Researcher: A leucine that offers the binder both its side chain and its backbone marks this site on an anti-sigma factor antagonist from Microbacteriaceae.

The target sequence is MTITTETIEPDITILNVGDRLTASSAQELRAAVRRAVDAGSPRIVVELSEVRVMDSSGLGALVSALKIARQAGGDLRIASPSRQVAMALTLSNLDRLLVGFDCAAAAYRE

The starting minibinder is PLSPEQREQRRQNRQNRRAVRRNARLLVKLLAPEAKNPEAAAKQFVKDFIKVMREDTGDEAEAAAEEAEEQ

This is the structural model for those sequences.
Amino acid sequence: MTITTETIEPDITILNVGDRLTASSAQELRAAVRRAVDAGSPRIVVELSEVRVMDSSGLGALVSALKIARQAGGDLRIASPSRQVAMALTLSNLDRLLVGFDCAAAAYRE
Amino acid sequence: PLSPEQREQRRQNRQNRRAVRRNARLLVKLLAPEAKNPEAAAKQFVKDFIKVMREDTGDEAEAAAEEAEEQ
Repeated sequence: MTITTETIEPDITILNVGDRLTASSAQELRAAVRRAVDAGSPRIVVELSEVRVMDSSGLGALVSALKIARQAGGDLRIASPSRQVAMALTLSNLDRLLVGFDCAAAAYRE
Repeated sequence: PLSPEQREQRRQNRQNRRAVRRNARLLVKLLAPEAKNPEAAAKQFVKDFIKVMREDTGDEAEAAAEEAEEQ
């Protein structure tokens, strides 16, 4: 399993993505978001601090995961994107949709 | 009939697809700088991005219709 899950509030879930955010992890990311939503935690943070490799499938997976979370009335935000990941989000016009934070604890600060 | 939320999602999807197409070569240079044929890699990048988005939602028919209208 390349994605681990941590709940920090009843309705906030942190998904820790491993070294690679690619086609193989795309399906796993979607499944983890669906499980968090089904468990009543539809506010999602994708922790990207360990991601060293991302491709087009990984980028698309972030979008589809966001859609799943929002359809459930929640949201998906990202934490700790590398400079490379942040630039990829800008070039794909996803930086407006996928709000980035320095750490997961800051993503849903009241 | 499309809800306001569905209309907004369609607009966002179009903007993201257009941005990826426009910047595909830059995205390949950033994420796959070792690519031997950057132009071919850029075309594949776009295809893979769209494919993953479609697999999640059944957007496939809607996205294809939007592409036809953009011509």

How do they meet?

Modeller: That leucine is the target's Leu91. The binder's first helix runs past it, while the second covers target Leu59, Gly60 and Val63. Every structure here is computed, and every judgment of binding comes from those models rather than from measurement.

Researcher: Binder Asn16, in the first helix, rests against target Leu94. What is the impact of mutating asparagine 16 to proline?

Modeller: Predicted binding strength is about the same, so the parent sequence stays. Proline still touches Leu94, which suggests that this contact does not need the amide.

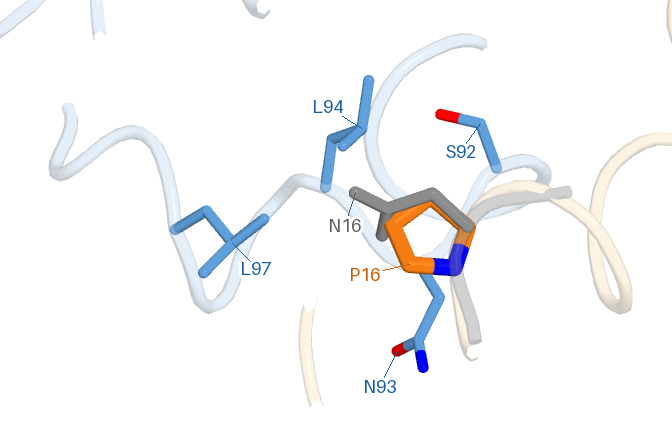
Asparagine 16 to proline, with the old side chain gray, the new one orange, and target Ser92, Asn93, Leu94 and Leu97 blue. These views use one predicted model apiece and draw its polar contacts as dashes; some don't hold up in repeat predictions, and the text doesn't count them.

Researcher: Binder Asn23 touches target Leu91 and hydrogen-bonds to its backbone, while Glu55, in a binder loop, grazes target Arg30. Is asparagine 23 to methionine with glutamate 55 to isoleucine a downgrade?

Modeller: Yes, a large predicted downgrade, and the design has no reliable placement on the target. Methionine cannot donate that hydrogen bond, a plausible cause, though either mutation could be responsible.

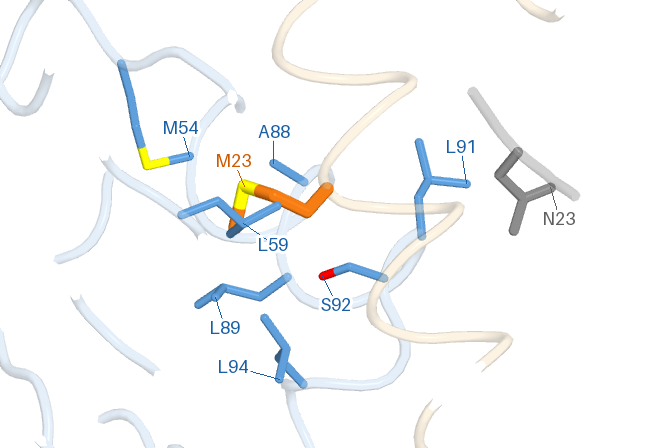
Asparagine 23 to methionine, overlaid on the parent pose near target Ala88, Leu91 and Ser92.

Researcher: Phe49, in the binder's second helix, covers target Leu59, Gly60 and Val63. Imagine changing only phenylalanine 49 to alanine. How does affinity compare?

Modeller: It is predicted to be far lower, with no dependable bound arrangement. A methyl group probably cannot cover the nonpolar patch that the ring buries.

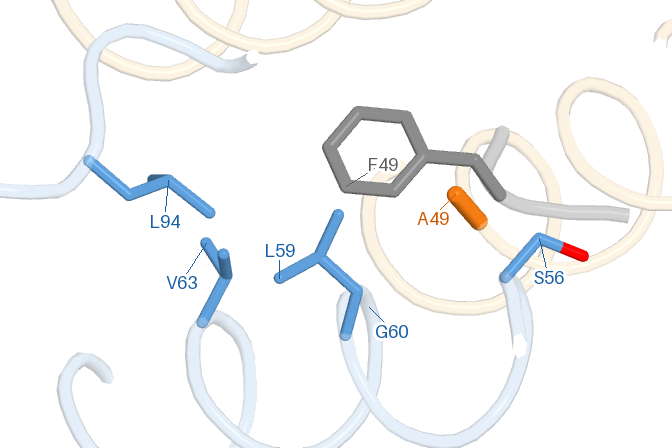
Phenylalanine 49 to alanine, overlaid on the parent pose near target Leu59, Gly60 and Val63.

Researcher: Binder Asn23 bonds to the backbone of target Leu91, and binder Met53 just brushes target Val63. Is asparagine 23 to isoleucine with methionine 53 to serine tolerated?

Modeller: No, much of the predicted affinity is lost, and the binder's position becomes uncertain. Both nonpolar replacements for Asn23 fare badly, hinting that its hydrogen bond matters, but neither comes alone.

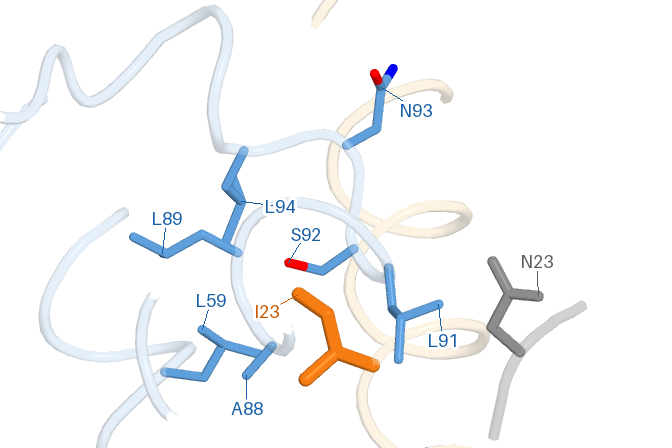
Asparagine 23 to isoleucine, overlaid on the parent pose near target Leu91, Ser92 and Asn93.

Researcher: Binder Leu26 lies against target Leu91, and binder Glu55 hardly reaches target Arg30. What do leucine 26 to lysine and glutamate 55 to alanine do together?

Modeller: Predicted binding strength increases, and this design becomes the parent sequence. Lysine keeps the Leu91 contact, presumably through its hydrocarbon stem, and alanine settles against Arg30. Backbone hydrogen bonds appear between binder Val52 and target Ser64, and between binder Asp56 and target Arg34. The loop may sit better, but neither mutation can take sole credit.

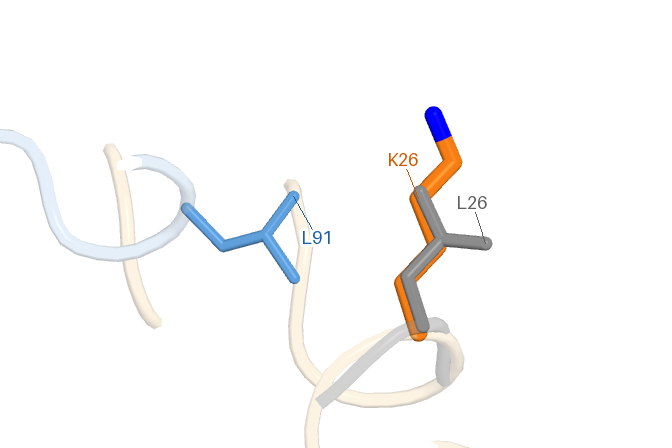
Leucine 26 to lysine beside target Leu91.

Researcher: Binder Met53 now touches target Gly60 and Val63. Should methionine 53 to valine count as a downgrade?

Modeller: Yes, the prediction is a downgrade. Valine touches the same residues, and binder Asp56 gains a hydrogen bond to target Ser64, but binder Val52 loses its own, and binder Phe49 leaves target Leu94. The shorter, branched side chain may unsettle its neighbours.

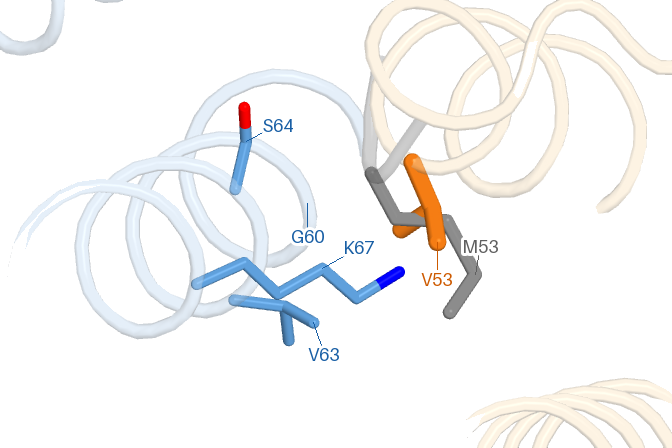
Methionine 53 to valine near target Gly60, Val63, Ser64 and Lys67.

Researcher: Pro38, in the binder's second helix, makes no lasting target contact. How would a design differing only by proline 38 to isoleucine compare?

Modeller: Its modelled affinity is higher, and it becomes the parent sequence. Isoleucine has no lasting contact either, but the binder shifts, bringing its Leu31 onto target Asp55, Ser56 and Leu59 and away from Gln84. The effect seems indirect, perhaps from releasing proline's backbone constraint.

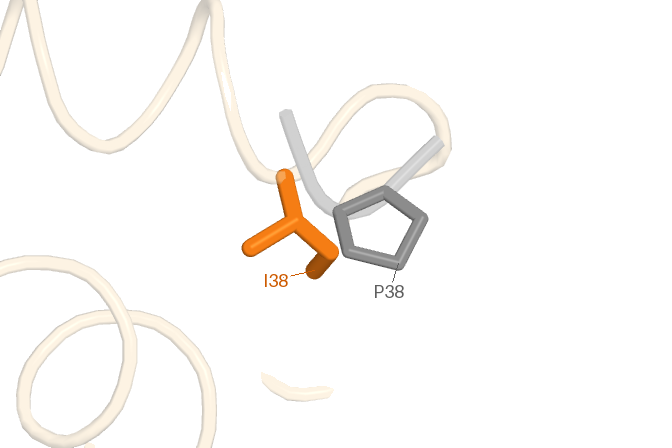
Proline 38 to isoleucine, with no target residue near enough to draw.

Researcher: Binder Leu30 contacts target Gln84, Met87 and Ala88, with a backbone hydrogen bond to Gln84. Asp59, in the binder's third helix, has a salt bridge to target Arg34 and a backbone hydrogen bond to target Gln71. Is leucine 30 to alanine with aspartate 59 to lysine tolerated?

Modeller: No, computed affinity falls sharply. The pose moves, alanine retains only Met87, and lysine finds no steady partner. Lost nonpolar bulk and a reversed charge near Arg34 could both contribute.

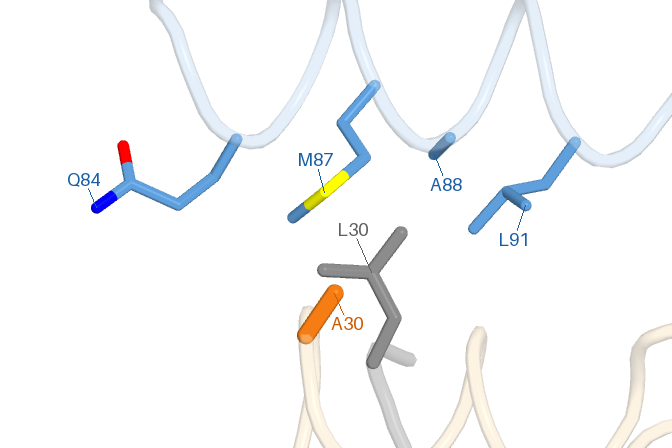
Leucine 30 to alanine near target Gln84, Met87, Ala88 and Leu91.

Researcher: Binder Asn16 still rests on target Leu94. How does asparagine 16 to serine affect binding?

Modeller: Predicted binding strengthens, and serine joins the parent sequence. It keeps Leu94 and adds a hydrogen bond to the backbone of target Ser92. Binder Gln12, Ala19 and Leu27 gain contacts with target Leu97, Asn93 and Ser92, respectively. The short hydroxyl side chain seems to fit a bond that neither asparagine nor proline makes.

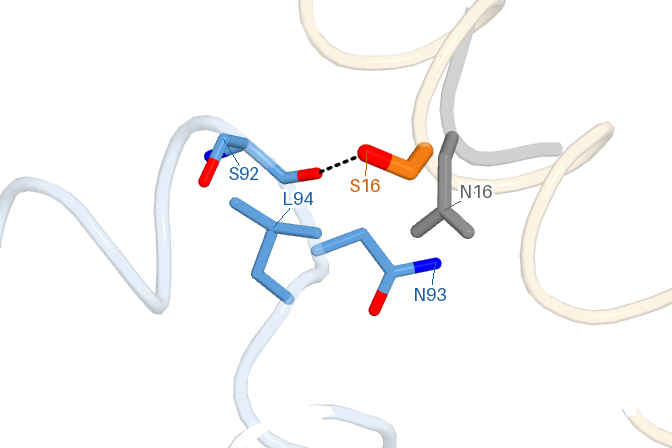
Asparagine 16 to serine near target Ser92, Asn93 and Leu94.

Researcher: Binder Leu31 nestles among target Met54, Asp55, Ser56, Leu59 and Ala88. Is leucine 31 to lysine a step down?

Modeller: Yes, a steep one in the predictions, leaving no trustworthy pose. Burying a charge in this partly nonpolar pocket probably costs more than Asp55 can repay.

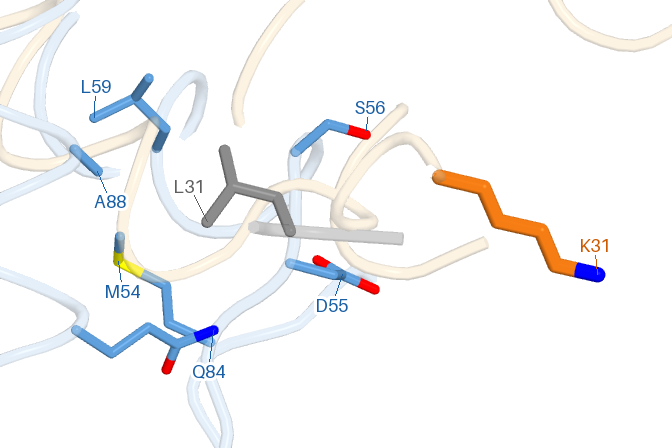
Leucine 31 to lysine, overlaid on the parent pose near target Met54, Asp55, Leu59 and Ala88.

Researcher: Ala61, in the binder's third helix, touches target Ser64 and Lys67. Suppose the only mutation is alanine 61 to glycine. How does affinity compare?

Modeller: It is expected to be lower. Glycine holds neither contact, and the binder shifts, drawing its Leu31 off target Asp55 and Ser56. The methyl group may both support the interface and steady the helix.

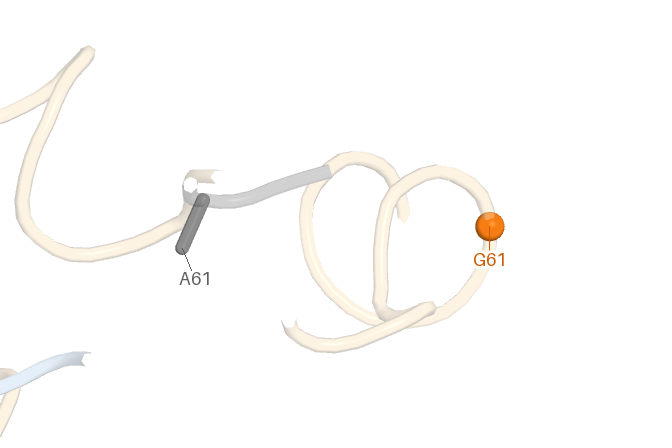
Alanine 61 to glycine, with the old binder overlaid on the new pose and no target residue near enough to draw.

Researcher: Binder Lys26 lies along target Leu91. Can the design take lysine 26 to valine without losing affinity?

Modeller: No, the predicted loss is large. Valine still touches Leu91, but the pose changes and binder Leu27 loses target Ser92. Leucine and lysine both reach farther and suit helices better than valine, which may explain the difference.

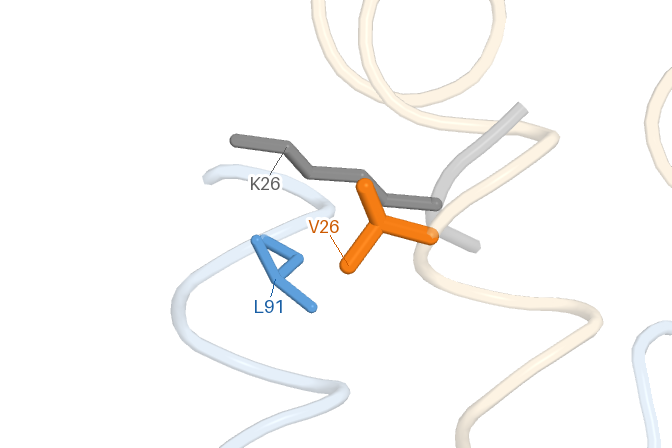
Lysine 26 to valine beside target Leu91.

Researcher: Binder Leu30 sits against target Gln84, Met87 and Ala88. What is the effect of leucine 30 to tyrosine?

Modeller: Computed binding strength decreases. Tyrosine keeps Met87 and the backbone hydrogen bond to Gln84, but trades packing against Gln84 and Ala88 for target Leu91. The larger ring apparently fits this spot less well.

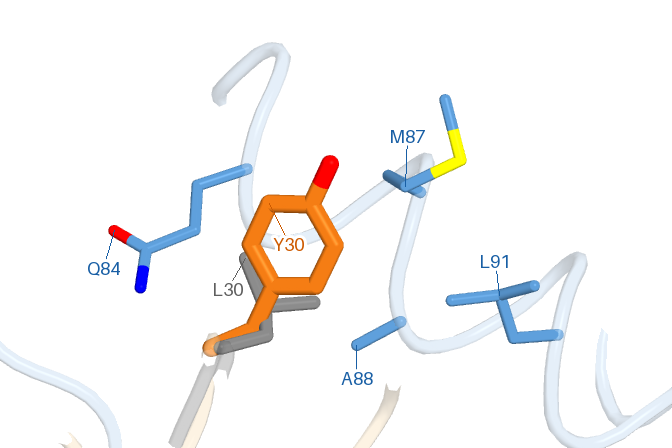
Leucine 30 to tyrosine near target Gln84, Met87, Ala88 and Leu91.

Researcher: Binder Val52 touches target Val63 and Ser64, with a backbone hydrogen bond to target Lys67. Is valine 52 to methionine a downgrade?

Modeller: Yes, a severe one as modelled. Methionine reaches target Ala26, Ser57, Gly60 and Ala61, and the backbone bond moves to Ser64. Binder Leu27 and Leu31 lose contacts as the pose shifts, so accommodating the longer side chain may pull the first helix out of place.

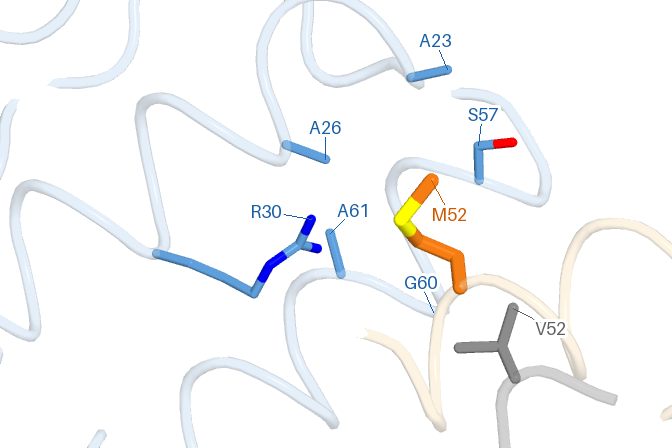
Valine 52 to methionine near target Ala26, Ser57, Gly60 and Ala61, with the old binder overlaid on the new pose.

Researcher: Ala65, in the binder's third helix, skims target Arg30, Gly60 and Ser64. Picture alanine 65 to tyrosine alone. Where does affinity stand?

Modeller: It is predicted to be far below that of the parent sequence. Tyrosine finds no stable contact, and the binder moves, its Ala19 leaving target Asn93. There may be too little room for a ring.

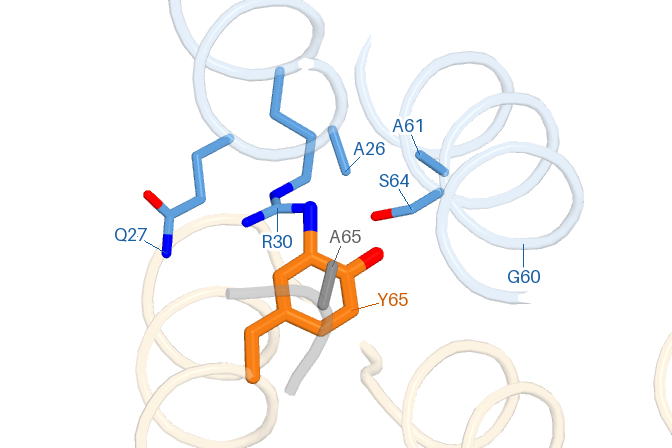
Alanine 65 to tyrosine near target Arg30, Gly60 and Ser64, with the old binder overlaid on the new pose.

Researcher: Binder Glu66 lightly touches target Gln27 and Arg30. Is glutamate 66 to tryptophan tolerated?

Modeller: No, modelled affinity drops greatly. Tryptophan has no steady partner, and binder Leu27 and Leu31 again lose contacts in a shifted pose. Removing a negative charge near Arg30 may matter, but such faint contacts do not explain so large a loss.

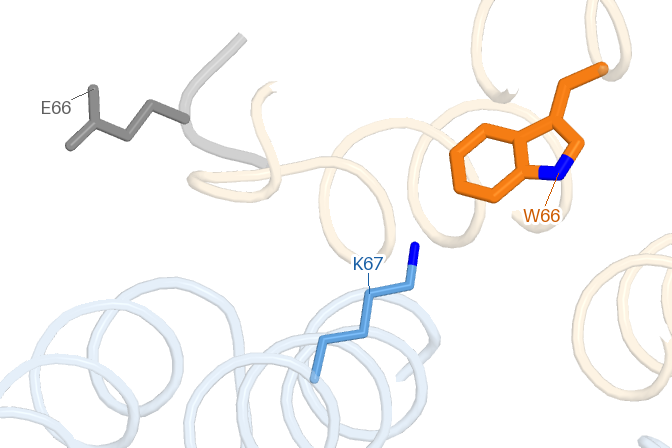
Glutamate 66 to tryptophan near target Lys67, with the old binder overlaid on the new pose.

Researcher: Which design is best overall?

Modeller: It is the one combining asparagine 16 to serine, leucine 26 to lysine, proline 38 to isoleucine and glutamate 55 to alanine. It is predicted to bind far better than the start, with a confidently modelled interface.

Its sequence is PLSPEQREQRRQNRQSRRAVRRNARKLVKLLAPEAKNIEAAAKQFVKDFIKVMRADTGDEAEAAAEEAEEQ

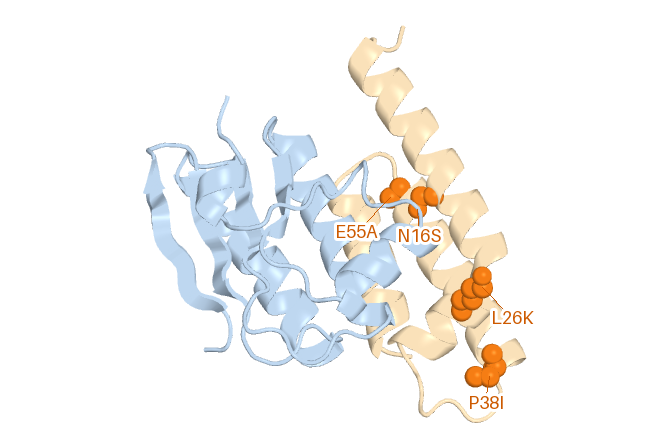
The final complex, with the target pale blue, the binder pale orange and the mutated side chains as orange spheres.

Researcher: What does this target want from a binder?

Modeller: On the binder's first helix, the predictions favor small hydrogen-bond donors, Ser16 and probably Asn23, facing the backbone of target Ser92 and Leu91. They also favor a long side chain at binder position 26 and leucines at 30 and 31. On the second helix, they favor aromatic Phe49 over target Leu59, Val63 and Leu94, supported by the binder's compact Val52 and flexible Met53, with isoleucine over proline at 38. On the third, they favor alanines at 61 and 65. Binder Asp59, Glu62 and Glu69 supply acidic partners for the target's Arg30 and Arg34 patch, though no design isolates their contributions.

The predictions argue against a positive charge at binder position 31, stripping the ring from 49, valine at 26 or 53, glycine at 61, and extra bulk at 30, 52, 65 or 66.